# Tuning an antibody against the lambda side tail fibre

The binder covers a surface of strands and loops on side tail fibre repeat 2 of bacteriophage lambda Stf, where backbone groups lie among small polar, hydrophobic and acidic side chains.

Target sequence: MAALSDYAEKLLLDWAMTTGSATRPTSWHVALYTAAPSDSGGGTEVSTGGYSRQSVTFGAASSPGGTTSNTNAVSFTASGANYGTVTHIGIFDNSTGGNLLWQGALTASKTVNDGDTLEFSIGNIDLTLA

Starting antibody Fv: VH: EVQLVQSGAEVKKPGESLKISCKGSGYTFTFYLIGWVRQMPGKGLEWMGIIYPRDSIIRYSPSFQGQVTISADKSITTAYLQWSSLKASDTAMYYCARLELGYGAAYGYWGQGTLVTVSS VL: DIVMTQTPLSSPVTLGQPASISCRSSQSLVGFGGSNRLSWLQQRPGQPPRLLIYKGSNRFSGVPDRFSGSGAGTDFTLKISRVEAEDVGVYYCMQNLEPPGTFGGGTKVEIK

Here is the predicted structure of the unmutated complex.
Amino acid sequence: MAALSDYAEKLLLDWAMTTGSATRPTSWHVALYTAAPSDSGGGTEVSTGGYSRQSVTFGAASSPGGTTSNTNAVSFTASGANYGTVTHIGIFDNSTGGNLLWQGALTASKTVNDGDTLEFSIGNIDLTLA
Amino acid sequence: EVQLVQSGAEVKKPGESLKISCKGSGYTFTFYLIGWVRQMPGKGLEWMGIIYPRDSIIRYSPSFQGQVTISADKSITTAYLQWSSLKASDTAMYYCARLELGYGAAYGYWGQGTLVTVSS
Amino acid sequence: DIVMTQTPLSSPVTLGQPASISCRSSQSLVGFGGSNRLSWLQQRPGQPPRLLIYKGSNRFSGVPDRFSGSGAGTDFTLKISRVEAEDVGVYYCMQNLEPPGTFGGGTKVEIK
């Protein structure tokens, strides 16, 4: 489902497997995509309809299994224009710019028209390291 | 050794206030949400609401919005369920439970329950 | 609200025989990434609920392997392969997809 970005993979391996330190992200933001990002970035992030990335936080990971999920509902409401058909999400360490940490495809794409709300309920954004 | 220990049974009269507690131990309290579930005598389970103690973010079931107050004190790792004015229909068993986000948002650990009896 | 319908209401079972409990939801419980947001709980007489199965088919820690969950989307089943005396109680399904969380009406398993 979701996968770490190249940036996040390096961050975690440097921290876990070397004597180096790595700067921990201090905030997390869900980004919506109408064309897939790669592990290095890219794709087509929504840029219409008053869109902005939305803040998210995650809870303790399971053991075994290595899964965490969102502790808050994450909602996007289009206004003034459509978002289009959302196919993927990304998790960034900043509300604008920043580094992609994680990306994944939706189980089913979602068309978000002017006035529509796309919401991820608490516990619906699963991140797994296996 | 995750434990949720709830306050003891209560016998109250209509119109009285009440605050019952759920103390978490054996884990980092601020990493998990706590939900509250009602079970009326002889009936099934009803989800009342949930709190994230780190941020004090609360969500109520529409059926319980305005009927109870959910809160937490993270300094003593305790969640609370509170009524300002009890009714006889509030007679029930009340459970707290910890949300397991890494397990599909299931409730993995439950308090022992607090029986609240409201009668004249 | 997502409505959860359980059948049967009561399941009297001879010790050592299987039991099967059905749960249907008013809408698909498939969440982000394809997981089924359905759990099964056991409530023994006089005890709090206990989590048995999460994500439709995964046993929680400490749950004996005679309990199994199956199904997807809107139709789910809990099976007890060989009922033991300690399995007496009420079993609930619960959807974990969206608030408010909702439960099935319960299935009482009892020894006949």

All structures and binding outcomes here are computed, not measured. Numbering is sequential along each chain. Binder residues carry VH or VL, and all others belong to the target. Each round mutates the parent, the best design so far.

## VL G33Q

Could VL G33Q boost binding to the target? Yes, it is predicted to. This CDR-L1 position keeps its backbone hydrogen bond to Thr107, while glutamine adds a side chain that rests against Asp126 and bonds to its backbone. That extra reach probably helps, although neighbouring contacts also shift. The mutation is carried forward.

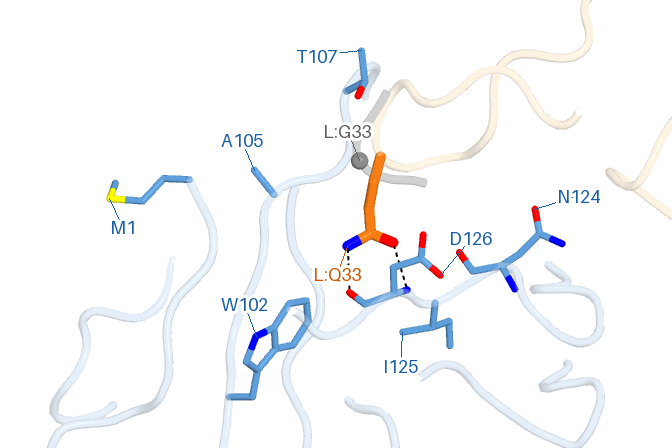
VL G33Q near Thr107 and Asp126, with the old side chain gray, the new one orange and target residues blue. In every panel, a dashed line is a polar contact in that particular model; the text goes by what most predictions agree on, which may be fewer bonds.

## VH L33N + VL P99S

Is VH L33N + VL P99S a good idea or a bad one? A good one: predicted affinity rises. In CDR-H1, leucine lies against Thr71 and Ile122, whereas asparagine leaves Ile122 and adds a hydrogen bond to the Thr71 backbone. VL position 99, in CDR-L3, only grazes Ser121 either way. The new bond may contribute, but neither mutation is tested alone. Both join the parent.

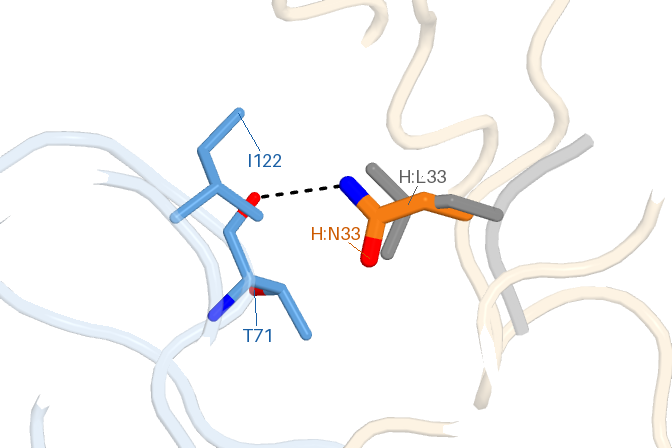
VH L33N beside Thr71 and Ile122.

## VL Q33K + VL R37N

Does VL Q33K + VL R37N gain or lose affinity? It is predicted to lose a great deal. In the parent, both CDR-L1 residues engage Asp126, and VL Arg37 also bonds to the Gly123 backbone. The variant cannot be placed reliably on the target, so its contacts offer no explanation. The parent stays.

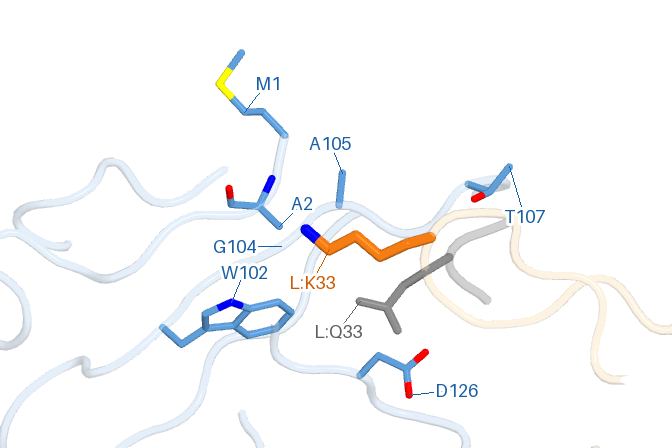
VL Q33K, overlaid on the parent's pose, near Thr107 and Asp126.

## VH G102R

Does VH G102R show enhanced affinity over the parent? No, computed affinity is greatly diminished. This CDR-H3 glycine sits lightly against Ser62, Thr67 and Thr68. Arginine presses on Ser62, but VH Phe31 and VH Tyr32 lose contacts with Ala60, suggesting that its bulk displaces nearby residues. Glycine stays.

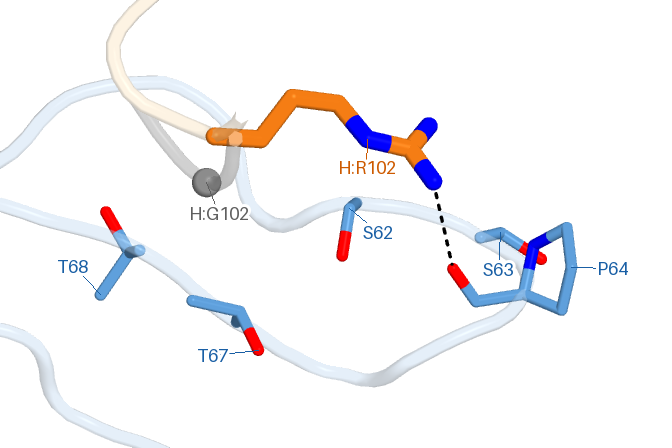
VH G102R near Ser62, Thr67 and Thr68.

## VL R37Q

How does VL R37Q compare with the parent in affinity? The predictions match closely. Glutamine gives up arginine's salt bridge to Asp126 and its bond to the Gly123 backbone, merely brushing Gly123 and Asn124. Those bonds may be dispensable, or offset by new CDR-H3 contacts with Thr68 and Ser69. Arginine is retained.

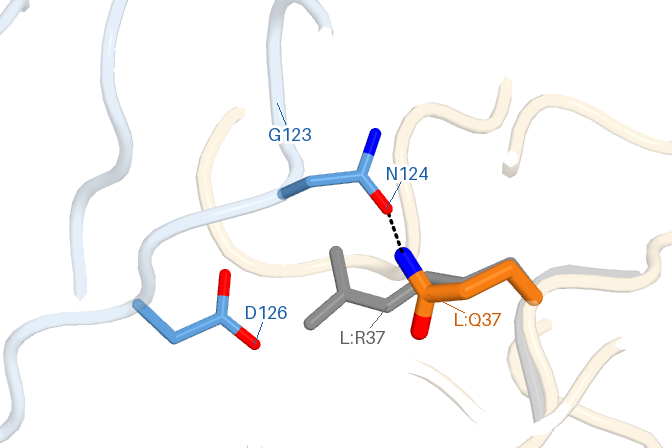
VL R37Q beside Gly123, Asn124 and Asp126.

## VH A105H

Could VH A105H strengthen binding? No, it is expected to weaken it sharply. Alanine in CDR-H3 nestles against Gly123. Histidine instead meets Ile122 and bonds to its backbone, while VL Asn96 loses its bond to Asn124 and VH Leu101 leaves Ser69. The ring is probably too large here, and alanine stays.

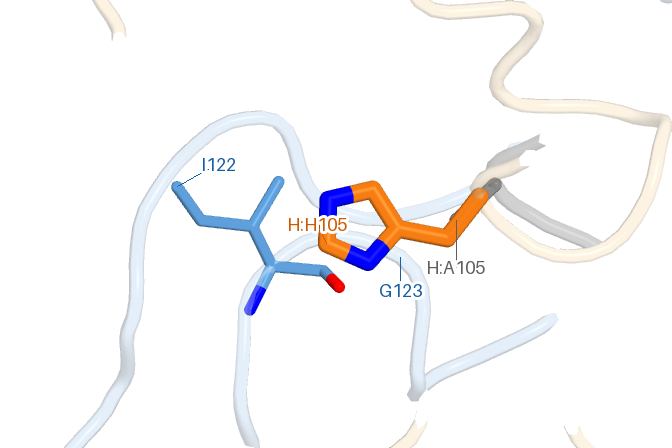
VH A105H beside Ile122 and Gly123.

## VH A105G + VL Q33G

Good idea or bad idea: VH A105G + VL Q33G? Bad idea, as modelled binding drops. The VH mutation removes the methyl group touching Gly123, and the VL mutation removes glutamine's hold on Asp126. Undoing the first round's gain plausibly costs something, but the share due to VH A105G is unknown. Neither is kept.

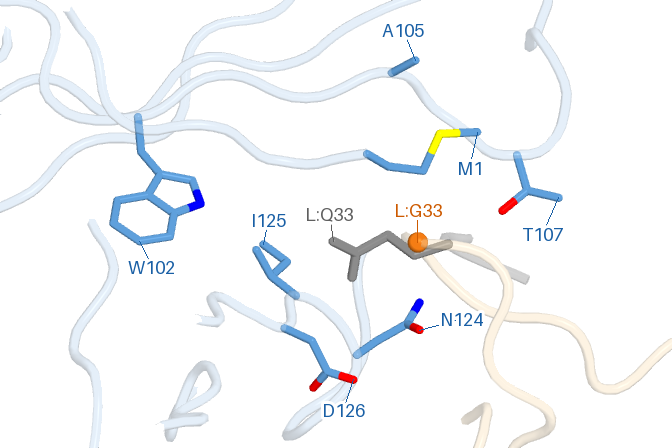
VL Q33G near Met1, Thr107 and Asp126.

## VL R37H

Does VL R37H gain affinity or lose it? Neither, as predicted affinity is about unchanged. Histidine trades arginine's links to Gly123 and Asp126 for packing and a hydrogen bond at Asn124. The parent stays. With two replacements tolerated here, VL Q33K becomes the likelier cause of the loss with VL Q33K + VL R37N, though this is unproven.

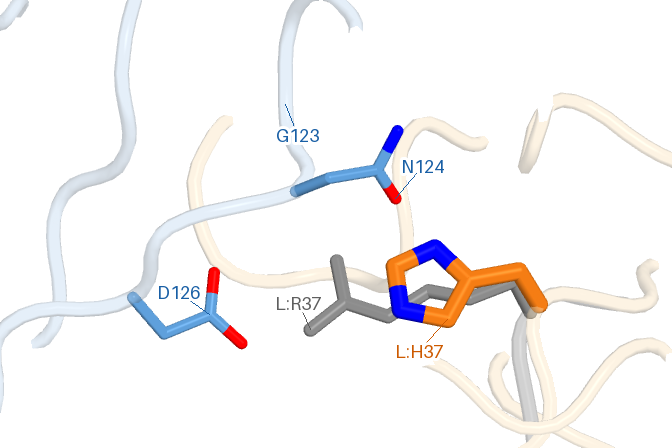
VL R37H beside Gly123, Asn124 and Asp126.

## VL K55Y + VL N96W

Is affinity enhanced by VL K55Y + VL N96W? No, it is computed to be comparable. In CDR-L2, tyrosine replaces lysine's salt bridge to Asp126 with a hydrogen bond. In CDR-L3, tryptophan keeps the backbone bond to Asn124 and adds packing and a hydrogen bond at Ile122. The effects may cancel, or both may be small. Neither mutation is adopted.

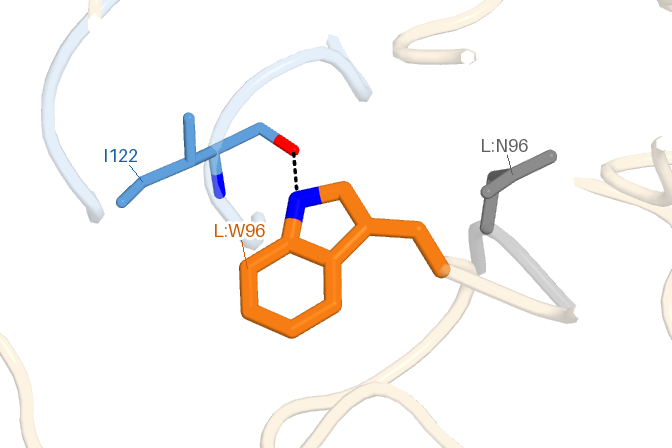
VL N96W beside Ile122.

## VH F31G

How does VH F31G measure up against the parent? It outperforms it in predicted affinity. This CDR-H1 position loses its ring contact with Ala60 but keeps the hydrogen bond between their backbones. Elsewhere, VH Gly102 gains a bond to Ser69 and VL Arg37 one to Asn124, while some packing is lost. Removing the ring may let the loops settle more favorably. The mutation is carried forward.

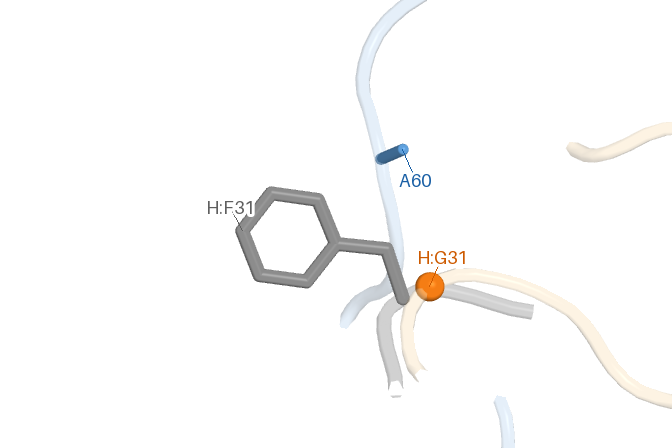
VH F31G beside Ala60.

## VH N33T + VH G102H

Could VH N33T + VH G102H boost binding? No, predicted binding falls steeply. Threonine loses asparagine's bond to the Thr71 backbone. Histidine bonds to the backbones of Ala60 and Thr67, but glycine's bond to Ser69 disappears. CDR-H1 also loses its Ala60 contacts, as with VH G102R, which suggests crowding, although either mutation could contribute. Both are discarded.

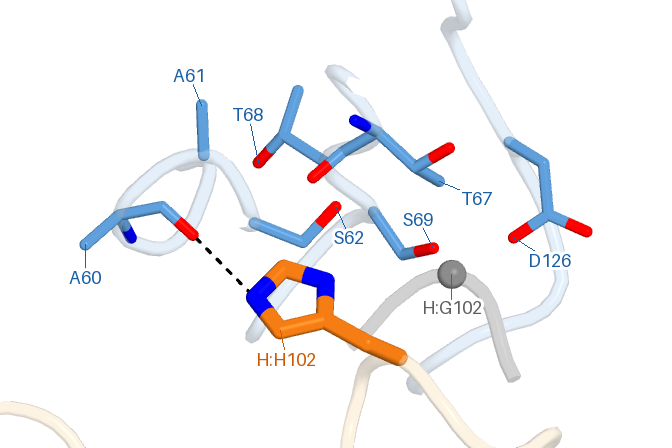
VH G102H near Ala60, Ser62, Thr67 and Ser69.

## VL G31L

Is VL G31L a good or bad idea for binding? A bad one, with a drop predicted. Glycine in CDR-L1 only skims Thr107, whereas leucine forms a backbone-to-backbone bond with it, and VL Phe32 gains contact with Ile89. These gains do not explain the decline. Glycine stays.

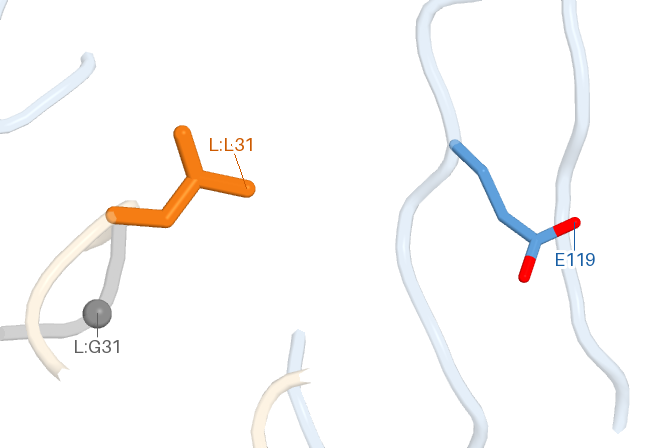
VL G31L shown with Glu119.

## VH R59Y

Is affinity gained or lost with VH R59Y? Neither, as computed affinity holds steady. This CDR-H2 position exchanges a salt bridge with Glu119 for a bond to the Ala73 backbone and packing against Ala73 and Ile122. The trade appears even, and the parent stays.

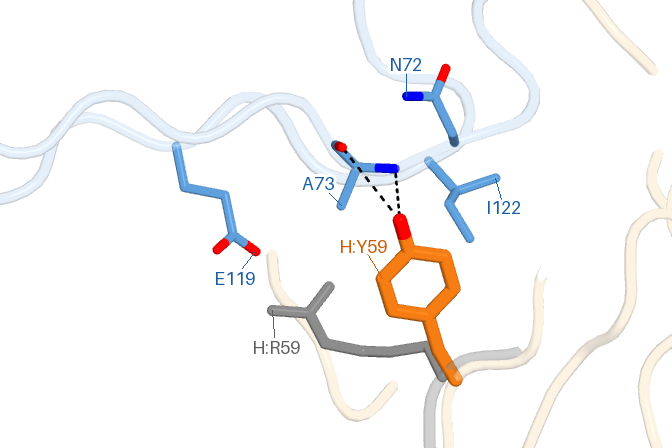
VH R59Y near Ala73, Glu119 and Ile122.

## VH I50F

Does VH I50F bind more tightly than the parent? No, it is modelled to bind far more weakly. Both side chains touch Ile122 from CDR-H2, but with phenylalanine, CDR-H3 loses contacts with Gly59, Thr68 and Ser69. The larger, rigid ring may disturb how that loop sits. Isoleucine stays.

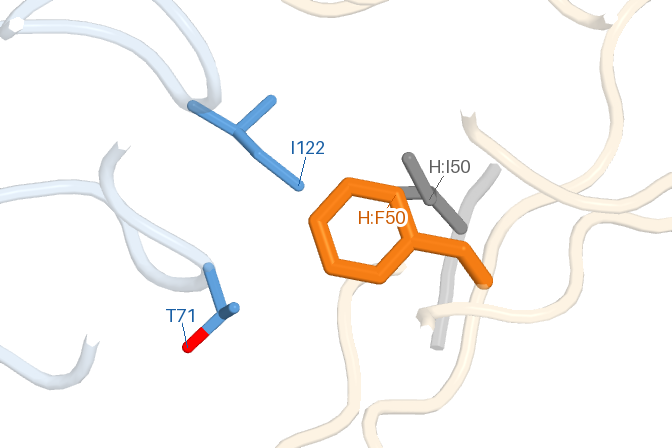
VH I50F beside Thr71 and Ile122.

## VH D55H

How does the affinity of VH D55H compare with the parent's? It is predicted to be a close match. Aspartate in CDR-H2 hardly reaches Thr57, while histidine leans against it, apparently to little benefit. The mutation is not kept.

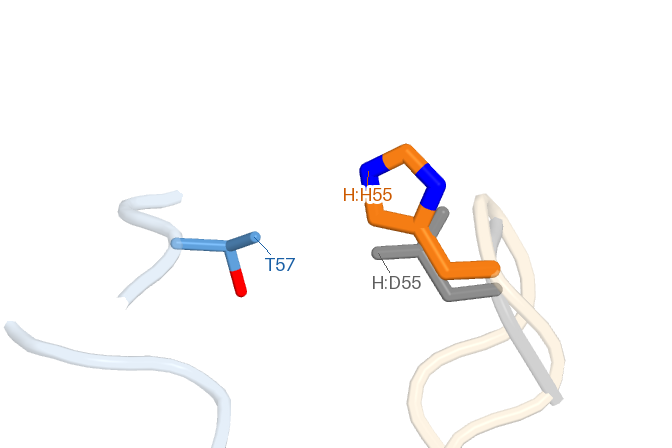
VH D55H beside Thr57.

## The best design and what the target wants

The best design carries VH F31G + VH L33N + VL G33Q + VL P99S. It has a confidently modelled interface and is predicted to bind far better than the start.

Final sequence: VH: EVQLVQSGAEVKKPGESLKISCKGSGYTFTGYNIGWVRQMPGKGLEWMGIIYPRDSIIRYSPSFQGQVTISADKSITTAYLQWSSLKASDTAMYYCARLELGYGAAYGYWGQGTLVTVSS VL: DIVMTQTPLSSPVTLGQPASISCRSSQSLVGFQGSNRLSWLQQRPGQPPRLLIYKGSNRFSGVPDRFSGSGAGTDFTLKISRVEAEDVGVYYCMQNLESPGTFGGGTKVEIK

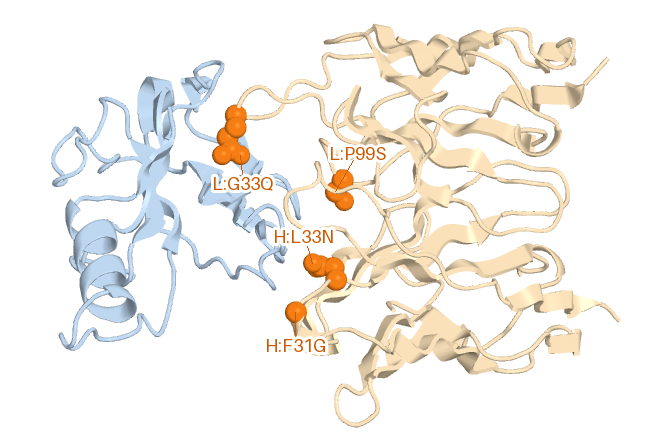
The final complex, with the target pale blue, the binder pale orange and side chains that differ from the start as orange spheres.

The predictions favor amide side chains that reach the target's backbone: VH Asn33 at Thr71 (introduced together with VL Ser99) and VL Gln33 at Asp126. Hydrophobic packing surrounds them, with VH Ile50 on Ile122, VH Leu101 on Gly59, Thr68 and Thr71, and VL Phe32 on Leu106, Lys110 and Phe120, though the latter two binder positions are never varied. VL backbone bonds to Thr107 and Asn124 add further support.

Small residues are favored where the loops come close: glycine at VH 31, VH 102 and VL 31, and alanine at VH 105. The salt bridges from VH Arg59, VL Arg37 and VL Lys55 each appear replaceable. Above all, the predictions argue against extra bulk at VH 50, VH 102 and VH 105, where a larger side chain can make contacts of its own while its neighbours lose theirs.